How can a small helical binder cover a greasy patch of valines and leucines while accommodating the charged and polar groups around it? That is the problem posed by this site on a bacterial anti-sigma factor antagonist.

Target sequence: MDLGLESSERDGFSVLAVSGEVDVATVPRLREQLHGLVAAGSTRIIVDLDSVDFLDSTGLGVLVGALKRVRSHDGTLSLVCTQPRIRKVFEVTGLTKVFDLFDSVDEAVAGTEG

Starting binder: SDELEEIIEDVEETLAFIEKLIENLKKKLKKAGDEDAEFIREMIKFDENDARKYRKHLKRLREELRRRQ

Co-folded model of the target and the binder:
Amino acid sequence: MDLGLESSERDGFSVLAVSGEVDVATVPRLREQLHGLVAAGSTRIIVDLDSVDFLDSTGLGVLVGALKRVRSHDGTLSLVCTQPRIRKVFEVTGLTKVFDLFDSVDEAVAGTEG
Amino acid sequence: SDELEEIIEDVEETLAFIEKLIENLKKKLKKAGDEDAEFIREMIKFDENDARKYRKHLKRLREELRRRQ
């Protein structure tokens, strides 16, 4: 069971690259990292899911919680995901209406006003 | 501690989200085509298993909180 988390900065955005499996066993690490970014004052966040192998509803719940927190600080949280199987998770749950999904970090930066 | 209480609150919020999502997925399953129906059934199965795990985790966290008081 592997989860990889790497944070970086890009054009004023905090980018969190997620790799591996996001499920009930690994989600506490994802939650802590996102909470830490918001607590440190990050208000423009991109979560890059393009290296994620598996994403279940516990992962979705953490992402929704993070979106709510950043929006309470007038910020944004966008997603990067090109994998059809992962995108289908967002589609069947109706969360494509909640999250902006982009094909790349570059597009997420360009698609979000600074 | 305040940190443990925050963790409990986050876990409670996630559990509530999963339970609501299961309810909504079951409604969508009634209208789904064959392709989506199988995908949705698998999601419900995983979500119900995850909800059981989250309830156990939450119980342990609440017991830990009581021990610290």
């Amino acid at each position: 069971m592997d989860l990889g988390l790497e944070s970086s900065e890009r054009d004023g955005f905090s980018v969190l690259a997620v790799s591996g499996e996001v499920d009930v066993a690994t989600v506490p690490r994802l939650r802590e990292q996102l909470h830490g970014l918001v607590a440190a004052g990050s208000t423009r966040i991109i979560v890059d899911l393009d290296s994620v192998d598996f994403l279940d509803s516990t992962g979705l719940g953490v992402l929704v919680g993070a979106l709510k927190r950043v929006r309470s600080h007038d910020g944004t949280l966008s997603l990067v995901c090109t994998q059809p199987r992962i995108r289908k998770v967002f589609e069947v749950t109706g969360l494509t209406k909640v999250f902006d999904l982009f094909d790349s970090v570059d597009e997420a930066v360009a698609g979000t006003e600074g | 501690s305040d940190e443990l209480e925050e963790i409990i609150e986050d876990v409670e919020e996630t559990l509530a989200f999963i339970e609501k999502l299961i309810e909504n997925l079951k409604k969508k399953l009634k209208k789904a085509g064959d392709e989506d129906a199988e995908f949705i059934r698998e999601m419900i199965k995983f979500d119900e298993n995850d909800a059981r795990k989250y309830r156990k985790h939450l119980k342990r966290l609440r017991e830990e909180l009581r021990r610290r008081q």

All structures and binding effects here are model predictions, not experimental findings. Each mutant is compared with the template, the best design so far. Mutated residues belong to the binder, and the residues they touch belong to the target.

## Mutant 1

Problem: L25 in helix 1 and I40 in helix 2 both rest on V92. Is predicted binding lower or higher after L25Y/I40V?

Solution: Lower, and no reliable pose emerges. A bulkier ring, a shorter side chain or both may spoil the fit around V92.

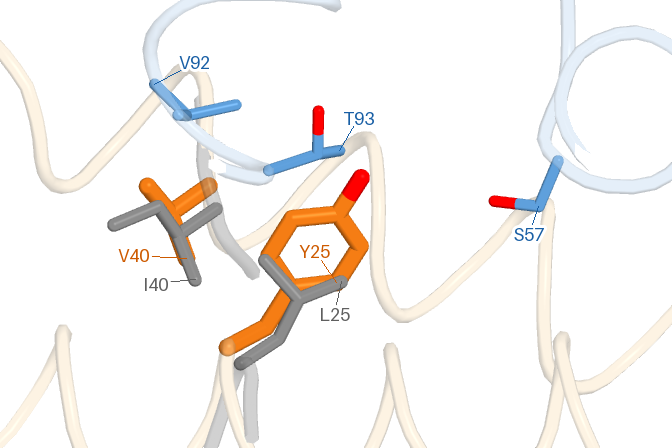
L25Y/I40V near S57, V92 and T93, with old side chains gray, new ones orange and target residues blue. Only one of the repeated predictions is pictured each time, with dashes for its possible hydrogen bonds; the description keeps to bonds found in a majority of the models.

## Mutant 2

Problem: In helix 1, D10 touches R31 and pairs with the target's R69, while I18 touches T58. Would D10F/I18V be expected to bind weaker or stronger?

Solution: Stronger, most likely, and it becomes the template. F10 lies against P28, R31 and V62, and V18 meets S57 and T58. Added nonpolar contact plausibly outweighs the lost salt bridge, though either mutation could contribute.

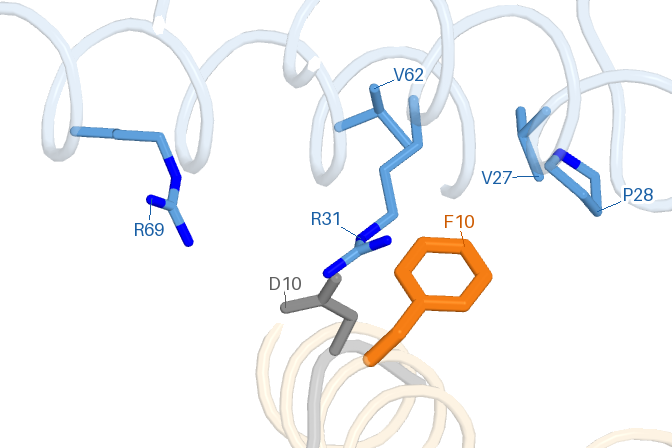
D10F with V27, P28, R31, V62 and R69.

## Mutant 3

Problem: In helix 2, M43 touches T93, and F46 touches F54 and D56. How would M43A/F46G change the modelled interaction?

Solution: It would weaken it greatly, leaving no trustworthy pose. Both mutations remove packing surface, and glycine may also loosen the helix.

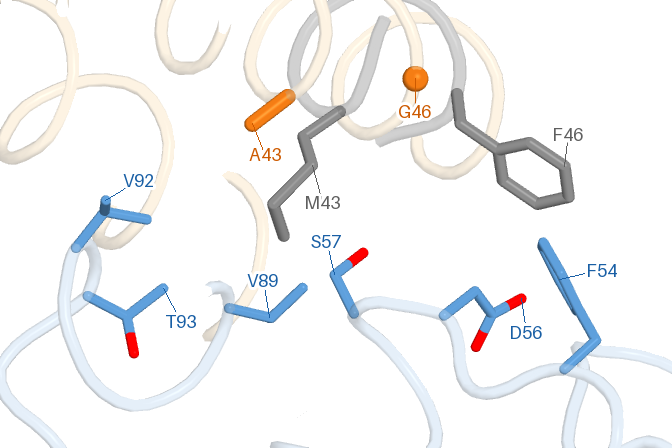
M43A/F46G near F54, D56, V89 and T93.

## Mutant 4

Problem: K28 leans on V92. D50 touches V24 and T58 but sits near the like-charged D56. Is K28V/D50N predicted to hold the target more firmly?

Solution: No, about as firmly. N50 hydrogen-bonds to D56, but V28 hardly reaches V92, and the binder's M43 loses T93. A gain and a loss may cancel.

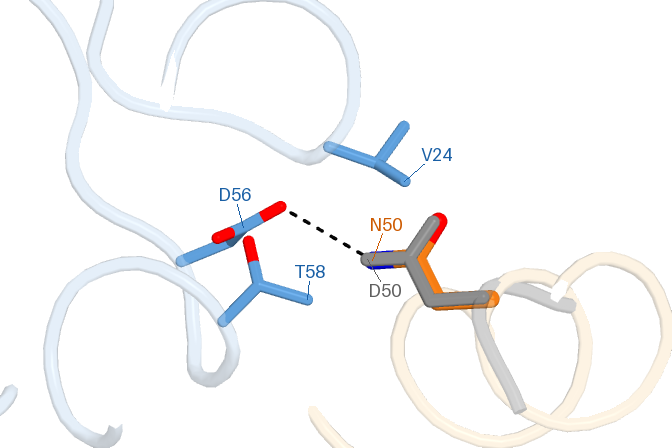
D50N with V24, D56 and T58.

## Mutant 5

Problem: K28 touches V92, and D47 hydrogen-bonds to S57. Is computed binding worse or better with K28Y/D47E?

Solution: Much worse, with no dependable pose. The longer glutamate may overshoot S57, or tyrosine may fit poorly beside V92.

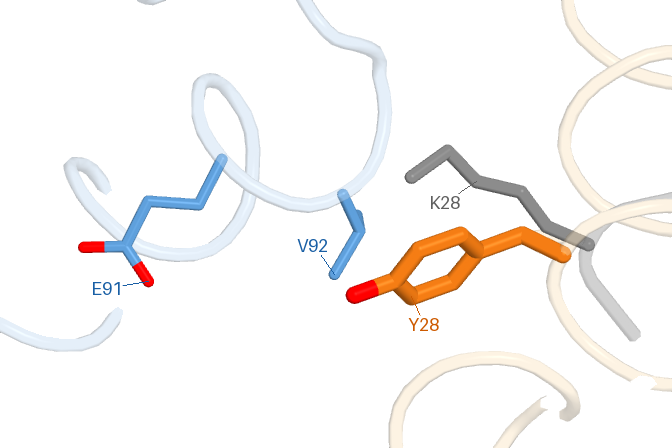
K28Y beside E91 and V92.

## Mutant 6

Problem: D50 lies against V24 and T58, close to D56. Sort D50N alone by prediction: stronger binder, weaker binder or no change.

Solution: Stronger binder, and the new template. N50 keeps both contacts and hydrogen-bonds to D56, although the binder's F10 loses P28. A neutral amide probably turns repulsion into attraction, which suggests that K28V masks this benefit in mutant 4.

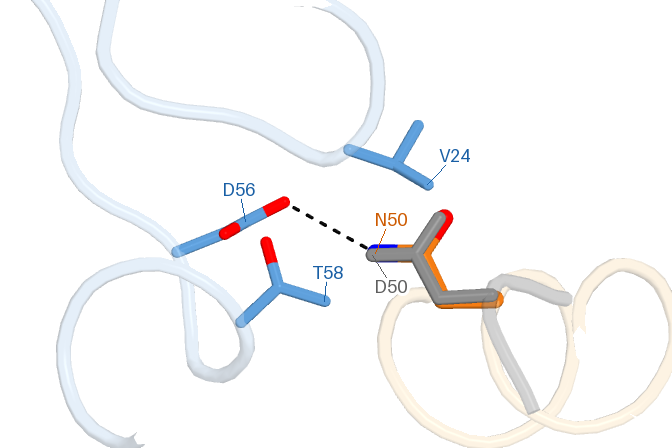
D50N beside V24, D56 and T58.

## Mutant 7

Problem: E5 has no steady partner, and K28 touches V92. Is predicted binding lower or higher after E5R/K28R?

Solution: Neither; essentially the same. R5 stays free and R28 shifts to T93. Elsewhere, the binder's F10 gains V27 and P28 while its N50 loses T58, so the changes may balance.

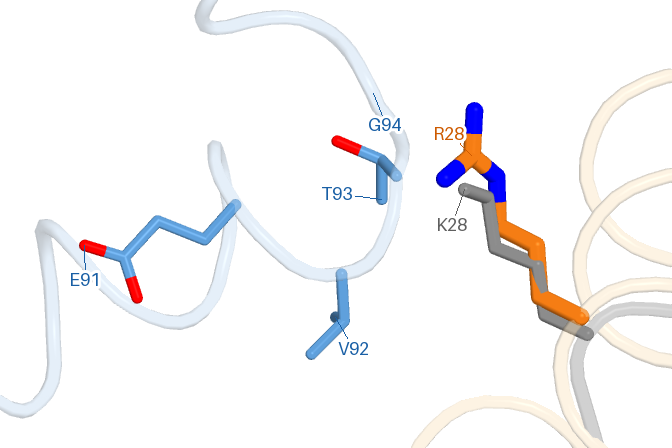
K28R with E91, V92, T93 and G94.

## Mutant 8

Problem: In helix 2, F39 covers K88, V89 and V92, and D47 bonds to S57. Would F39D/D47H be expected to bind weaker or stronger?

Solution: Far weaker, most likely, and no convincing pose appears. Burying a carboxylate against valines should be costly, and histidine may crowd S57.

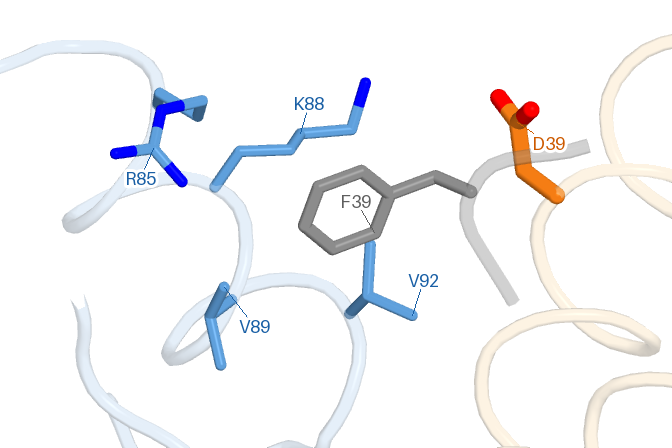
F39D with R85, K88, V89 and V92.

## Mutant 9

Problem: F46 touches F54 and D56, while A51, also in helix 2, has no steady partner. How would F46S/A51V change the modelled interaction?

Solution: It would strengthen it, and both mutations are carried forward. Neither new residue makes a lasting target contact, so contacts do not explain the gain. The ring appears dispensable, pointing to M43A or glycine's flexibility as the trouble in mutant 3.

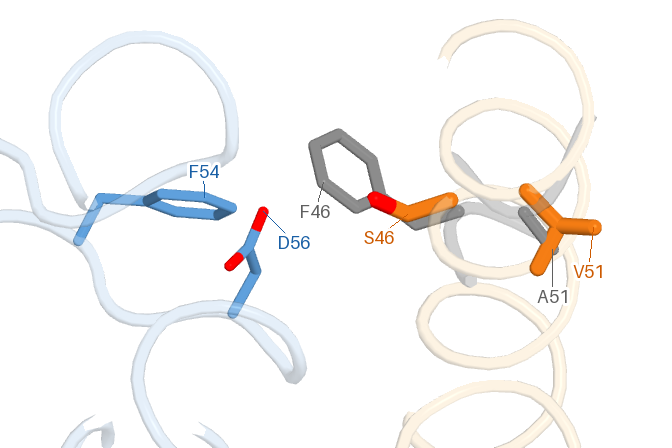
F46S/A51V near F54 and D56.

## Mutant 10

Problem: N49 and H57 in helix 2 make no steady target contact. Is N49R/H57I predicted to hold the target more firmly?

Solution: No, just as firmly. Neither replacement engages the target, which probably explains the indifference.

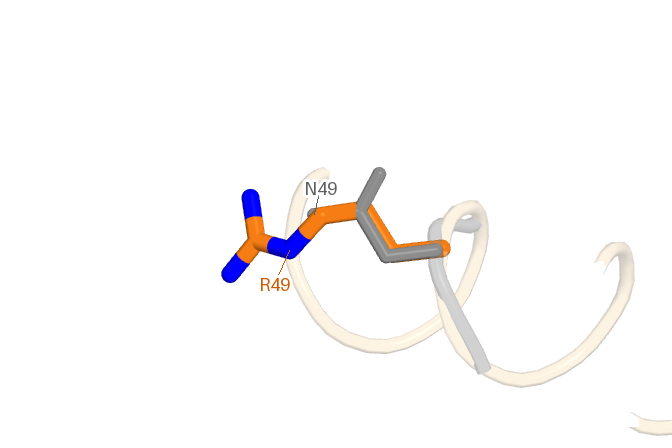
N49R, with no target residue close enough to draw.

## Mutant 11

Problem: In helix 1, D2 has no steady partner and T14 touches T58. Is computed binding worse or better with D2A/T14L?

Solution: Neither; about unchanged. L14 adds G61, and the binder's E6 pairs with R31, yet these extra contacts bring no evident benefit.

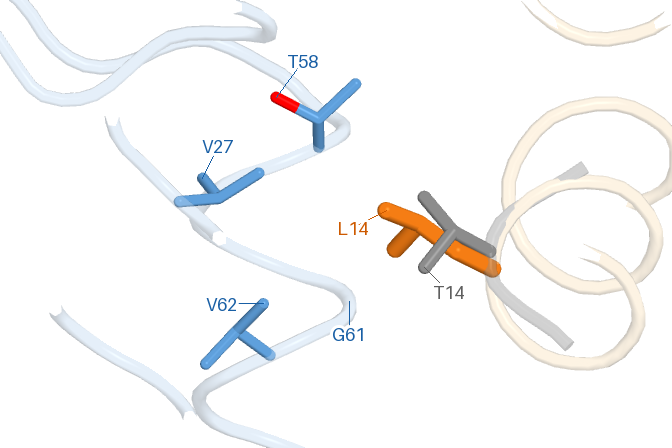
T14L with V27, T58, G61 and V62.

## Mutant 12

Problem: D36 forms a salt bridge with K88, and D47 bonds to S57. Sort D36N/D47S by prediction: stronger binder, weaker binder or no change.

Solution: No change. N36 hydrogen-bonds to K88 and touches V92, S47 keeps the S57 bond, and nearby contacts reshuffle. Short polar groups seem sufficient here, even without charge.

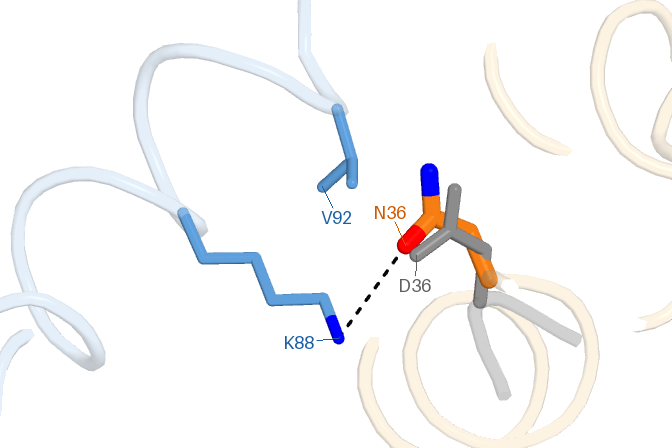
D36N with K88 and V92.

## Mutant 13

Problem: In helix 2, K53 has no steady partner and Y54 touches V24. Is predicted binding lower or higher after K53T/Y54L?

Solution: Higher, making this the template. T53 and L54 both meet V24, while the binder's N50 lets go of it. Two compact side chains may enclose this loop valine better, though their contributions cannot be separated.

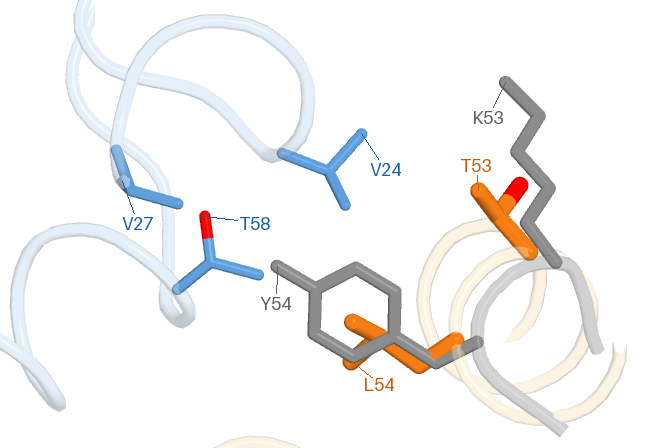
K53T/Y54L with V24, V27 and T58.

## Mutant 14

Problem: M43 touches T93, and N50 bonds to D56 and touches T58. Would M43D/N50R be expected to bind weaker or stronger?

Solution: Much weaker, most likely, with no credible pose. Aspartate puts charge where methionine packs, and arginine may be too large despite complementing D56.

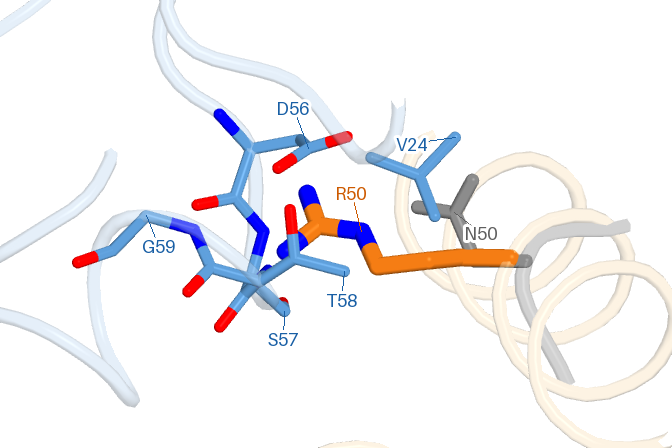
N50R laid onto the earlier design's pose, near V24, D56, S57 and T58.

## Mutant 15

Problem: F17 in helix 1 covers L60, G61 and V64, while E35 in helix 2 grazes K88. How would F17V/E35Q change the modelled interaction?

Solution: It would weaken it. Q35 still grazes K88, but V17 loses L60, which the binder's L21 picks up. Valine probably underfills the space over G61, which has no side chain.

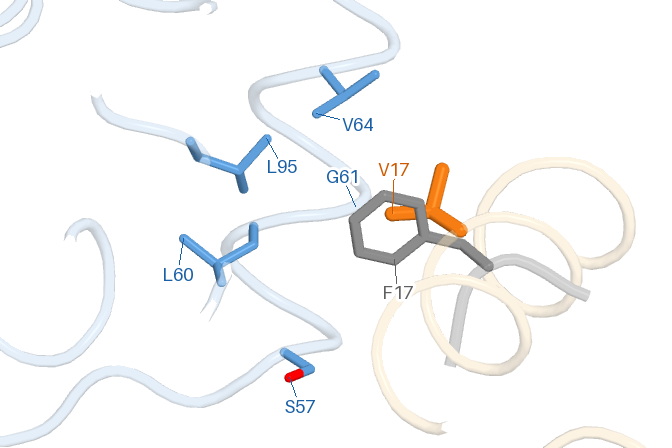
F17V with S57, L60, G61, V64 and L95.

## Mutant 16

Problem: K28, late in helix 1, rests on V92. Is K28R alone predicted to hold the target more firmly?

Solution: No, just as firmly. R28 hydrogen-bonds to the V92 backbone, but either long, basic side chain seems adequate.

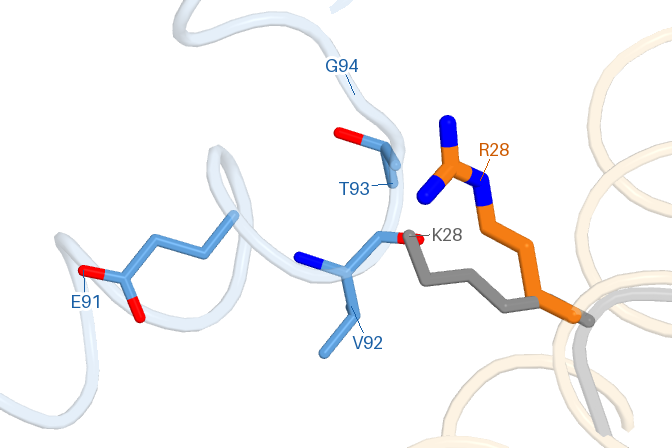
K28R near E91, V92, T93 and G94.

## Mutant 17

Problem: E12 in helix 1 has no steady partner, and K28 touches V92. Is computed binding worse or better with E12Q/K28R?

Solution: Neither; about unchanged. Q12 stays free, and R28 bonds to the V92 backbone near the like-charged K97. The arginine again appears interchangeable with lysine.

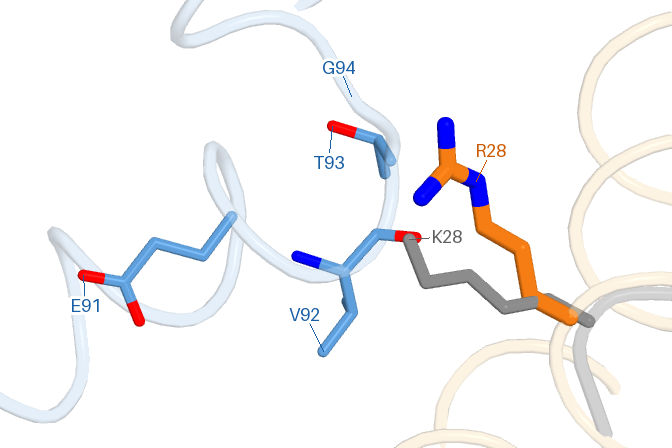
K28R alongside E91, V92, T93 and G94.

## Mutant 18

Problem: F17 covers L60, G61 and V64, and L21, one turn along, touches S57 and T93. Sort F17L/L21T by prediction: stronger binder, weaker binder or no change.

Solution: Weaker binder, by a wide margin. L17 retains only G61, and T21 only S57. Shrinking both neighbours probably hollows out the hydrophobic centre.

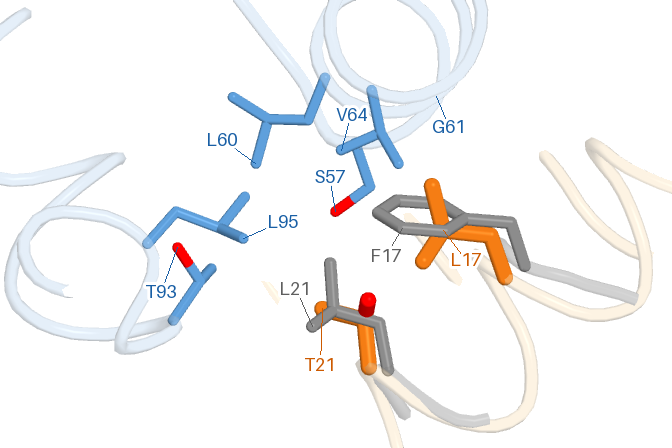
F17L/L21T with S57, L60, G61, V64, T93 and L95.

## What the target wants

The best design is mutant 13, which carries D10F/I18V/F46S/D50N/A51V/K53T/Y54L and is predicted to bind far better than the start.

Final binder: SDELEEIIEFVEETLAFVEKLIENLKKKLKKAGDEDAEFIREMIKSDENNVRTLRKHLKRLREELRRRQ

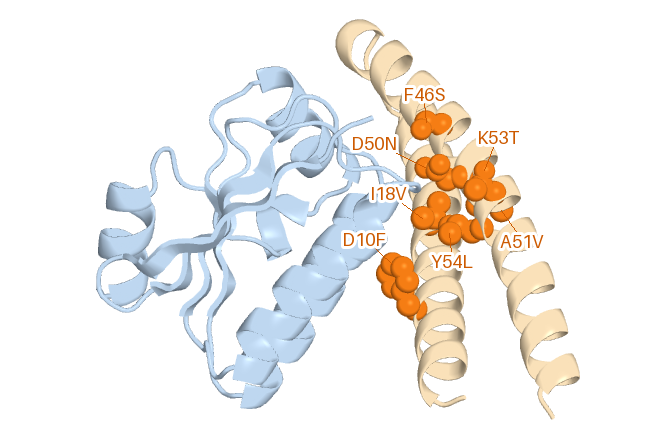
The final complex, with the target pale blue, the binder pale orange and side chains that differ from the start as orange spheres.

The predictions favor a broad hydrophobic face. On the binder's first helix, that means aromatic rings at 10, against P28 and V62, and at 17, over L60, G61 and V64, supported by V18, L21 and L25. On the second, F39, I40 and M43 cover the target's V89, V92 and T93, while compact residues at 53 and 54 meet V24.

Polar positions appear to need a close fit: a neutral amide at 50 facing D56, a short hydrogen-bonding group at 47 for S57, and aspartate or asparagine at 36 for K88. Lysine and arginine serve equally at 28.

The predictions disfavor an acid beside D56. They also suggest avoiding smaller residues at 17, 21 and 43, charge at 39 and 43, and longer side chains at 47 and 50, although those warnings all come from paired mutations.